# Reading mutations in a minibinder against a Poribacteria NTPase

The target is an NTPase from a Poribacteria bacterium, possibly a single domain of it.

Target sequence: MKKSNEKIKNILITGNPGVGKTTLIHRLISKLDVPAGGFYTSEIRDENGRRHGFKIISLNGDEGIMASVDIISKNKVSKYGVDVETIDRIGVNAIEEAIENNKIIVIDEIGRMELFSKRFQDITISALNSPSLVLGTISAKDNAFTKKIKERQDTKIVTLTKQNFAEIETYLERLLLKSEPFSKKIDGSQE

Starting minibinder: MSKKEKLLLFFESLKEDFKVHIKQYKKGEFDEEQLEDFKEFFDDDPEDFEVPEEYIKKIDKYFEILKKNLTLEVLEYLAKLVEKMDEEVKKSN

This is the structural model for those sequences.
């Protein structure tokens, strides 16, 4: 039996758009016996196939528009205005619930848009510090916040490409089968 | 949809992007970080619209010019060059 990397509990995938990061996360969580919570994001495209914005979707099915060309906001990434309230209401709450209920925590993505939310920054650190497995994605572009996350000793950064998808999937499956899939955490109701 | 129709949609989007970013620049809301965001989203789009490589190379050069000299005058000049490319596509075939 092969030993896993001791103390790794956070796995963050980076890579170009469209290489299958979200697909890989969904495949991995489907093979674990522990419920998952948190959120992922996806593009909104108009009838001509042009990217119009981004939506945020919790694993329990709540969704909203996180960013759009139609949103007027001081918080902008390129032409997209970012709705920090929606990130807090859907994303932060989904992570918070996942921590409280000892679920696998999905964060897709730790990226520029989400980082406009201070609450998102705080709950992300809480998730990474928790006993729960974090399985997410992180921007390849560094800032002070993402750099600190990538430097954590309990965190593995994996670069995904179309060429290495199958290899990375196999590697992560083996790593995750050594994580605490059956462990219980007493969430906020100690004693 | 034909290749010409896809290319015209691409240029329509790119023209609008320049208009938005010129407005942002005039408000003091478009800096080097926003330029990097713009480039990143541009890099994703050409494959979806099947943009010919000659246009990709020209536009990549525009981003390099902006990276070296991010001013309103350069932004407006390059926006006009994008309009010229769009007009050239409309006249072809």
């Amino acid at each position: 039996m092969k030993k896993s990397n001791e103390k790794i509990k956070n796995i963050l995938i980076t890579g170009n758009p469209g290489v299958g990061k979200t697909t890989l996360i969904h495949r991995l969580i489907s093979k674990l016996d522990v419920p998952a919570g948190g959120f992922y994001t996806s593009e909104i495209r108009d009838e001509n196939g042009r990217r119009h914005g981004f939506k945020i979707i919790s694993l329990n099915g709540d969704e909203g528009i996180m960013a759009s060309v139609d949103i007027i906001s001081k918080n902008k990434v390129s032409k997209y205005g970012v709705d920090v309230e929606t990130i807090d209401r859907i994303g932060v709450n989904a992570i918070e619930e996942a921590i409280e209920n000892n679920k696998i925590i999905v964060i897709d993505e730790i990226g520029r848009m989400e980082l406009f939310s201070k609450r998102f920054q705080d709950i992300t650190i809480s998730a990474l510090n928790s006993p729960s497995l974090v399985l997410g994605t992180i921007s390849a572009k560094d800032n002070a916040f993402t750099k600190k996350i990538k430097e954590r000793q309990d965190t593995k950064i994996v670069t995904l490409t179309k060429q290495n998808f199958a290899e990375i999937e196999t590697y992560l499956e083996r790593l995750l089968l050594k994580s605490e899939p059956f462990s219980k955490k007493i969430d906020g109701s100690q004693e | 949809m034909s290749k010409k129709e896809k290319l015209l949609l691409f240029f329509e989007s790119l023209k609008e992007d320049f208009k938005v970013h010129i407005k942002q620049y005039k408000k003091g809301e478009f800096d080097e970080e926003q330029l990097e965001d713009f480039k990143e989203f541009f890099d994703d789009d050409p494959e979806d619209f099947e943009v010919p490589e000659e246009y990709i190379k020209k536009i990549d050069k525009y981003f390099e010019i902006l990276k070296k000299n991010l001013t309103l005058e350069v932004l407006e000049y390059l926006a006009k060059l994008v309009e010229k490319m769009d007009e050239e596509v409309k006249k072809s075939n």

Every structure and binding outcome here is predicted by computation, and none has been measured.

## Helix 2 and its neighbours

Q: Binder E33 and D48 form salt bridges with target R112 and R45, respectively. What does E33Q/D48Y do?

A: Predicted affinity increases, making this the current lead. Q33 still rests against target R112, while Y48 lies against target R45 and G49, and binder D45 takes over the bridge to R45. The ring may add contact surface without leaving that charge unpaired, though neither mutation is tested alone.

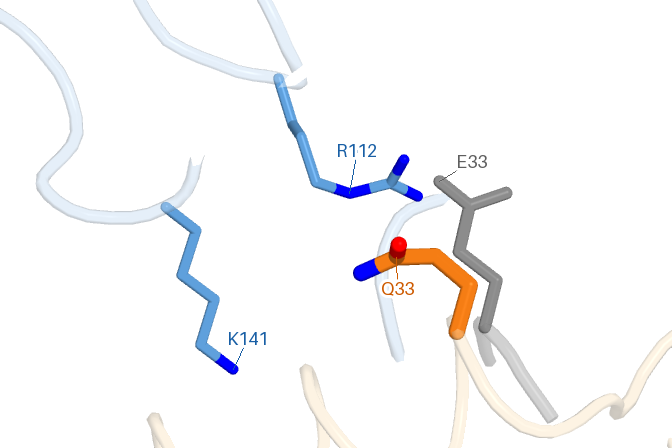
E33Q beside target R112 and K141, with the old side chain gray, the new one orange and target residues blue. The close-ups each come from a single predicted structure, whose polar contacts are dashed; the text follows the consensus of the predictions, so the two can differ.

Q: Binder D37 touches target V77 and S78 and bridges to R112. Binder E40 and D45 pair with target K141 and R45, and binder F49 touches target G49. How does D37E/E40A/D45E/F49H fare?

A: Predicted affinity decreases sharply. E37 keeps its bridge, A40 trades its own for contact with target R112, and H49 makes little contact. E45 pairs with target R45 and R51 but approaches target E43. That repulsion could contribute, as could the loss of binder Y48's packing.

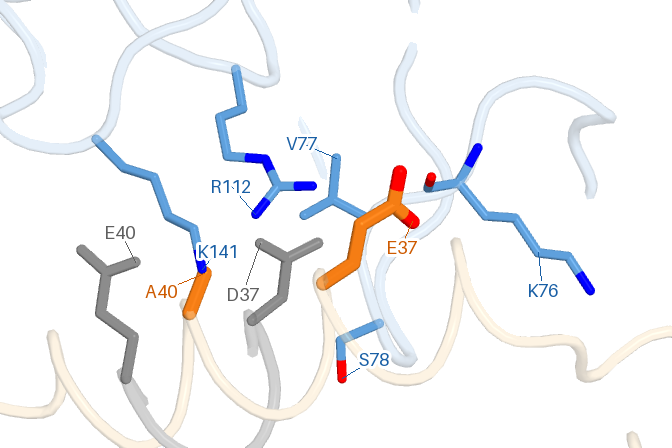
D37E/E40A with target K76, V77, S78, R112 and K141.

Q: Binder H21 hydrogen-bonds to target S78 and leans on K79, while binder F49 meets target G49. What follows from H21T/F49Y?

A: Predicted affinity decreases. Y49 hydrogen-bonds to the target backbone at N48, G49 and R50, but T21 has no lasting contact, and binder D17 and V20 stop packing against target K79. Loosening helix 1 probably outweighs the new bonds.

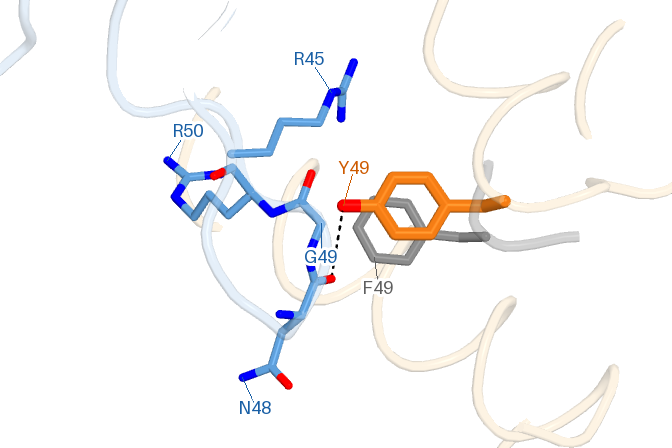
F49Y with target R45, N48, G49 and R50.

Q: Binder E16 only grazes target R50, whereas binder D37 holds its bridge to target R112. What about E16D/D37I?

A: The pair decreases predicted affinity. D16 gains a bridge to target R50. I37 keeps the packing but cannot pair with target R112, which binder E40 now does. A charge at position 37 may matter more than extra hydrophobic surface.

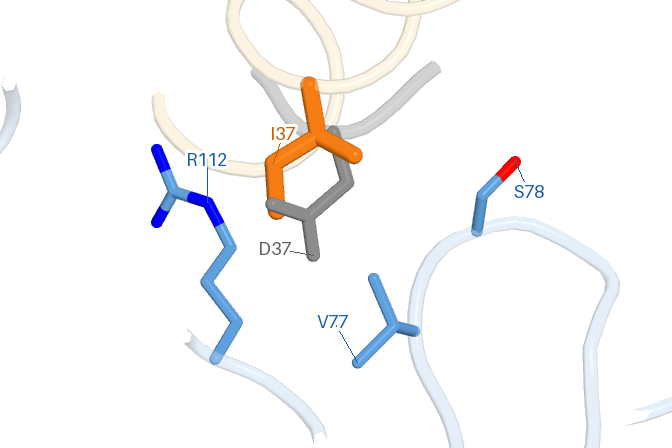
D37I with target V77, S78 and R112.

## Helix 1 at the target's N48 loop

Q: Binder L9 rests on target N48, and binder E50 has no stable target contact. What happens with L9N/E50G?

A: Predicted affinity increases, and both mutations join the current lead. N9 keeps the contact and adds a hydrogen bond to the backbone of target N48, while G50 stays off the interface. An amide plausibly suits this polar loop better than leucine, although the glycine could act indirectly.

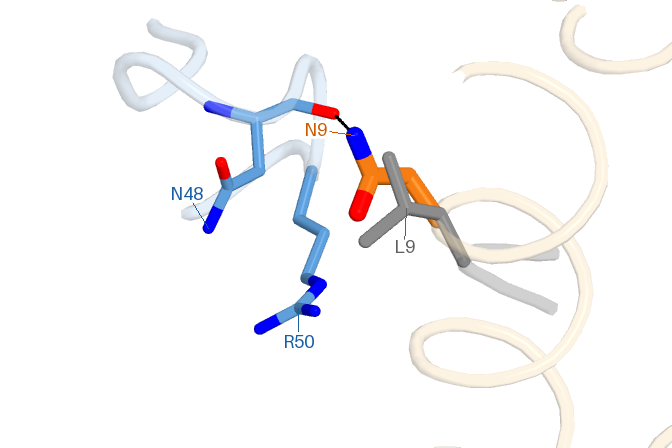
L9N with target N48 and R50.

## The charged and aromatic face of helix 2

Q: Binder D37 pairs with target R112, and binder F49 covers target G49. How does D37N/F49V compare with the current lead?

A: There is a large decrease in predicted affinity. N37 offers target R112 a hydrogen bond in place of a salt bridge, and V49 loses touch with the target. The missing charge, the missing ring or both could be responsible.

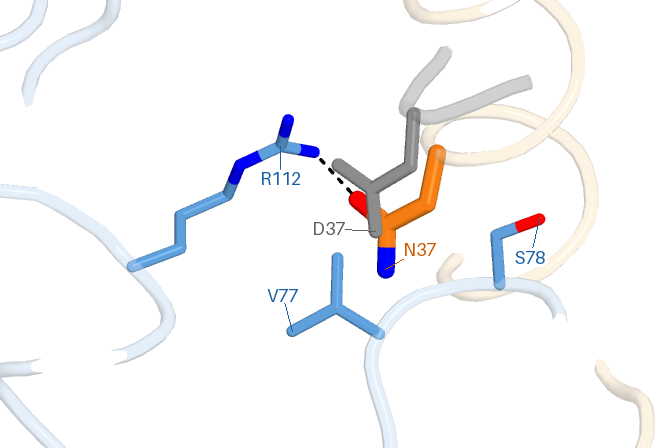
D37N with target V77, S78 and R112.

Q: Binder Q33 touches target R112, while binder E36, D44 and E47 bridge to target K141, R51 and K162, respectively. What does Q33P/E36K/D44Q/E47I bring?

A: Predicted affinity decreases steeply. Q44 hydrogen-bonds to target R51, but the other three new residues merely brush the target. Three salt bridges go at once, and proline may also disturb helix 2, so no single cause stands out.

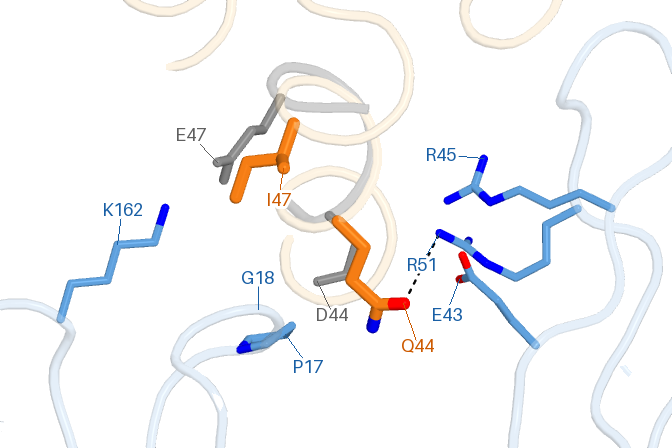
D44Q/E47I with target P17, G18, E43, R45, R51 and K162.

Q: Binder D44 touches target P17 and bridges to R51, close to the like-charged target E43. Binder Y48 lies on target R45 and G49. What is the effect of D44N/Y48F?

A: This trial greatly decreases predicted affinity. N44 retains only target P17, and F48 holds no steady contact. The tyrosine hydroxyl may help seat the ring, but its effect is not separated from that of D44N.

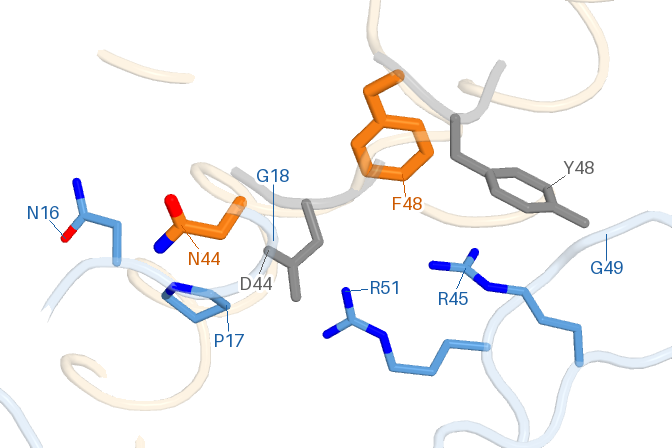
D44N/Y48F with target N16, P17, G18, R45, G49 and R51.

## Around target R51 and Y80

Q: Binder F41 nestles among target F54, V77, S78, Y80 and M113, and binder Y48 meets target R45 and G49. Where does F41L/Y48H land?

A: Predicted affinity is about unchanged, so the current lead stays. L41 touches target R51, V77 and Y80, and its backbone hydrogen-bonds to R51. H48 loses the tyrosine's contacts. The mutations could both be neutral, or they could offset each other.

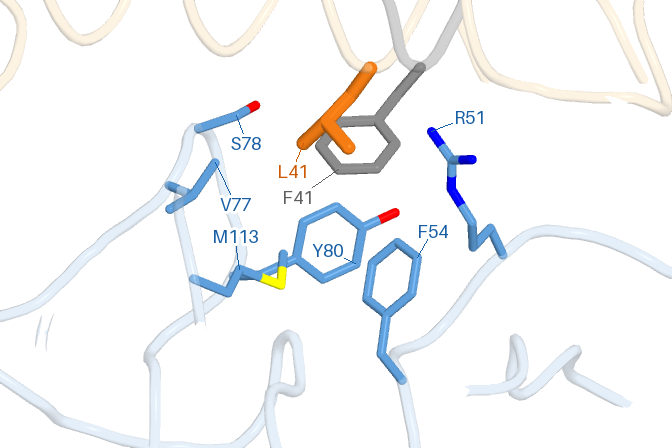
F41L with target R51, F54, V77, S78, Y80 and M113.

Q: With binder F41 in that same largely hydrophobic patch, what does F41L do alone?

A: It increases predicted affinity and enters the current lead. L41 contacts target R51, F54 and Y80, again with the backbone hydrogen bond to R51. The smaller side chain may let the backbone settle closer. By comparison, Y48H probably cancels this gain in the previous trial.

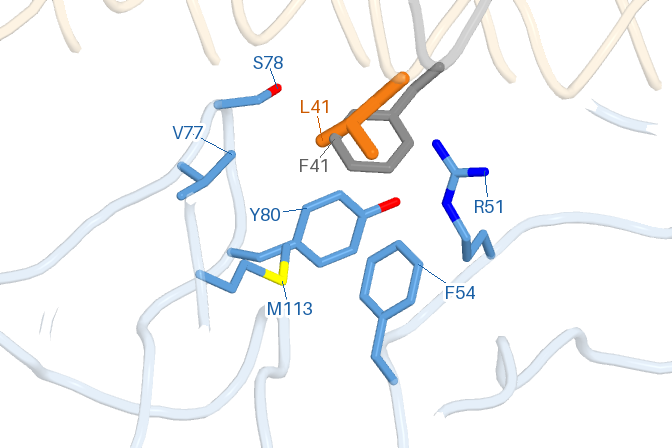
F41L among target R51, F54, V77, S78, Y80 and M113.

Q: Binder S13 scarcely reaches target R50. How does S13E turn out?

A: Predicted affinity decreases. E13 packs against target R50 and bridges to K79, but binder N9 and L41 lose packing with target N48 and F54, respectively. The longer side chain may shift the binder at the expense of existing contacts.

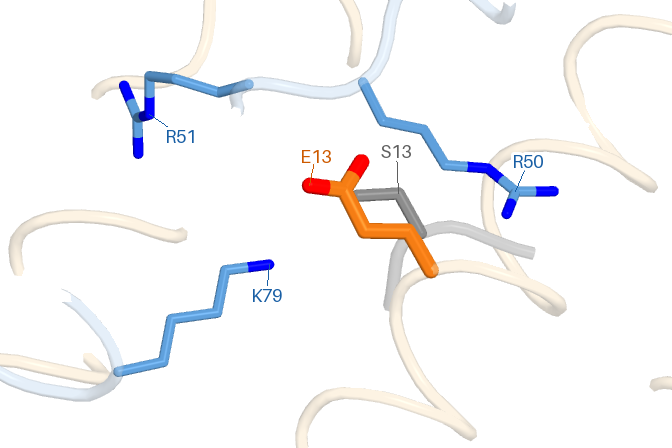
S13E with target R50, R51 and K79.

## Helix 2 at the target's P17 loop

Q: Binder K3 and P46 have no regular target partners. Binder D44 sits by target P17, E43 and R51, and binder E47 bridges to target K162. What comes of K3E/D44K/P46V/E47Y?

A: Predicted affinity increases, and the current lead takes all four mutations. K44 still touches target P17, Y47 covers target P17 and G18, and binder D45 picks up the bridge to target R51. Less repulsion near target E43 and new ring packing are plausible reasons, though neither is isolated.

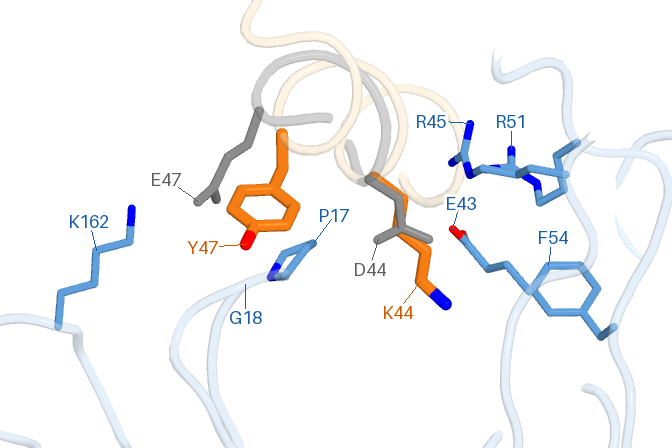
D44K/E47Y with target P17, G18, E43, R45, R51, F54 and K162.

Q: Binder N9 and L41 hydrogen-bond to target N48 and R51. Binder K44 touches target P17, and binder Y48 touches target R45 and G49. How does N9L/L41F/K44D/Y48D fare?

A: Predicted affinity decreases by a wide margin. Both hydrogen bonds disappear, although F41 packs broadly, D44 keeps target P17, and D48 bridges to target R45 and R51. Those bridges apparently cannot replace the lost bonds and tyrosine packing.

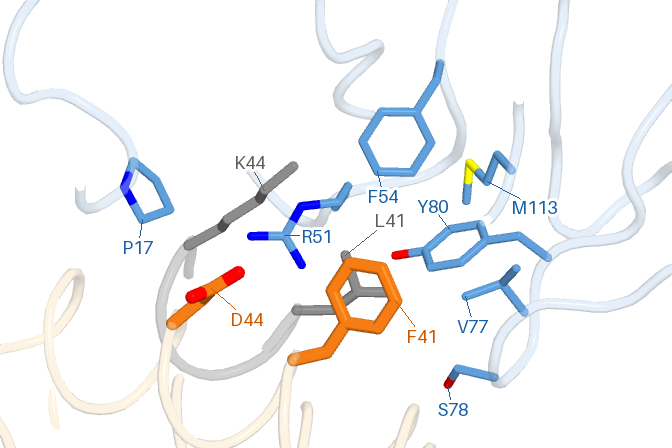
L41F/K44D with target P17, R51, F54, V77, S78, Y80 and M113.

## Helix 1 beside target R50

Q: Binder E16 now packs against target R50 and forms a salt bridge with it, while binder K58, on helix 3, has no steady target contact. What does E16D/K58E do?

A: Predicted affinity holds about level, and neither mutation is kept. Neither new residue engages the target, which suggests that this bridge contributes little.

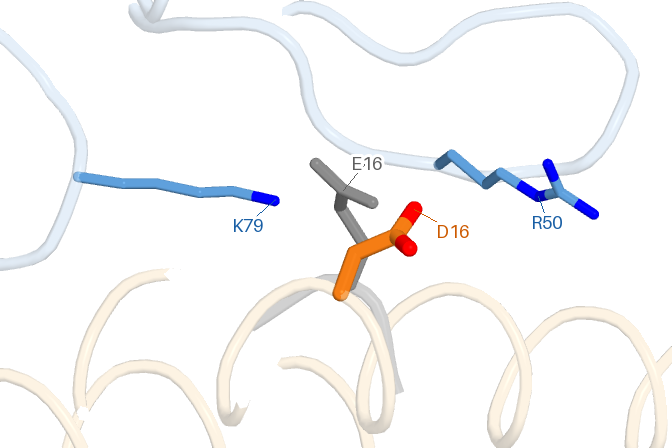
E16D with target R50 and K79.

Q: What if E16Q removes the charge that binder E16 presents to target R50?

A: Again predicted affinity hardly moves, and the current lead stands. Q16 loses both the packing and the bridge, supporting the inference that this contact is dispensable.

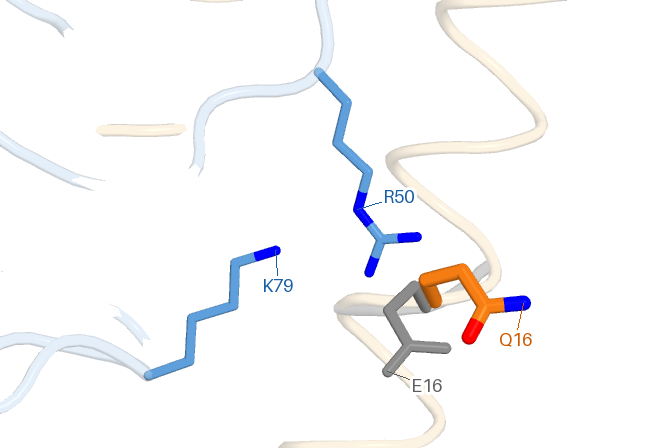
E16Q with target R50 and K79.

## The whole interface

The best design carries K3E/L9N/E33Q/F41L/D44K/P46V/E47Y/D48Y/E50G. Its predicted affinity is far above that of the starting design, and its interface is modelled with confidence.

Final sequence: MSEKEKLLNFFESLKEDFKVHIKQYKKGEFDEQQLEDFKELFDKDVYYFGVPEEYIKKIDKYFEILKKNLTLEVLEYLAKLVEKMDEEVKKSN

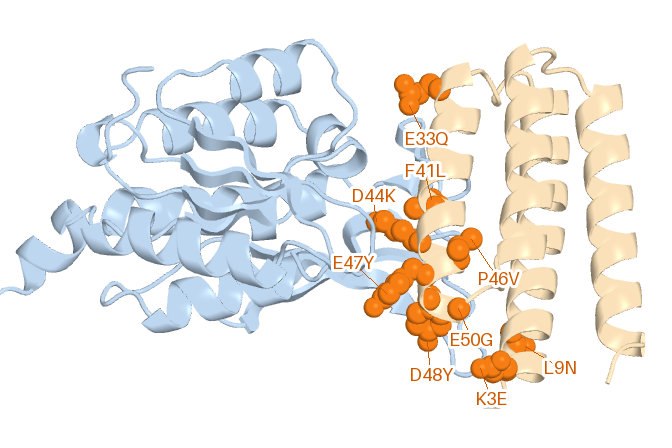
The final complex, with the target pale blue, the binder pale orange and side chains that differ from the start as orange spheres.

The predictions favor an interface carried mainly by binder helix 2. It places aspartate at position 37 against target R112, aspartate at 45 against target R45 and R51, and leucine at 41 beside target R51 and Y80. Aromatic residues at binder positions 47 to 49 cover the target loops around G18 and G49, with tyrosine preferred at 48. On helix 1, the predictions favor asparagine at 9 for the backbone of target N48 and histidine at 21 for target S78 and K79, while position 16 tolerates change. Only F41L shows its benefit alone, so the other preferences are inferred from combinations.

The predictions disfavor glutamate at binder position 13, along with combinations that replace binder D37, Y48 or F49, or that put proline at 33 while removing several acids. Although this target surface is rich in arginine and lysine, an extra salt bridge does not reliably raise predicted affinity, especially when existing packing is lost along the way.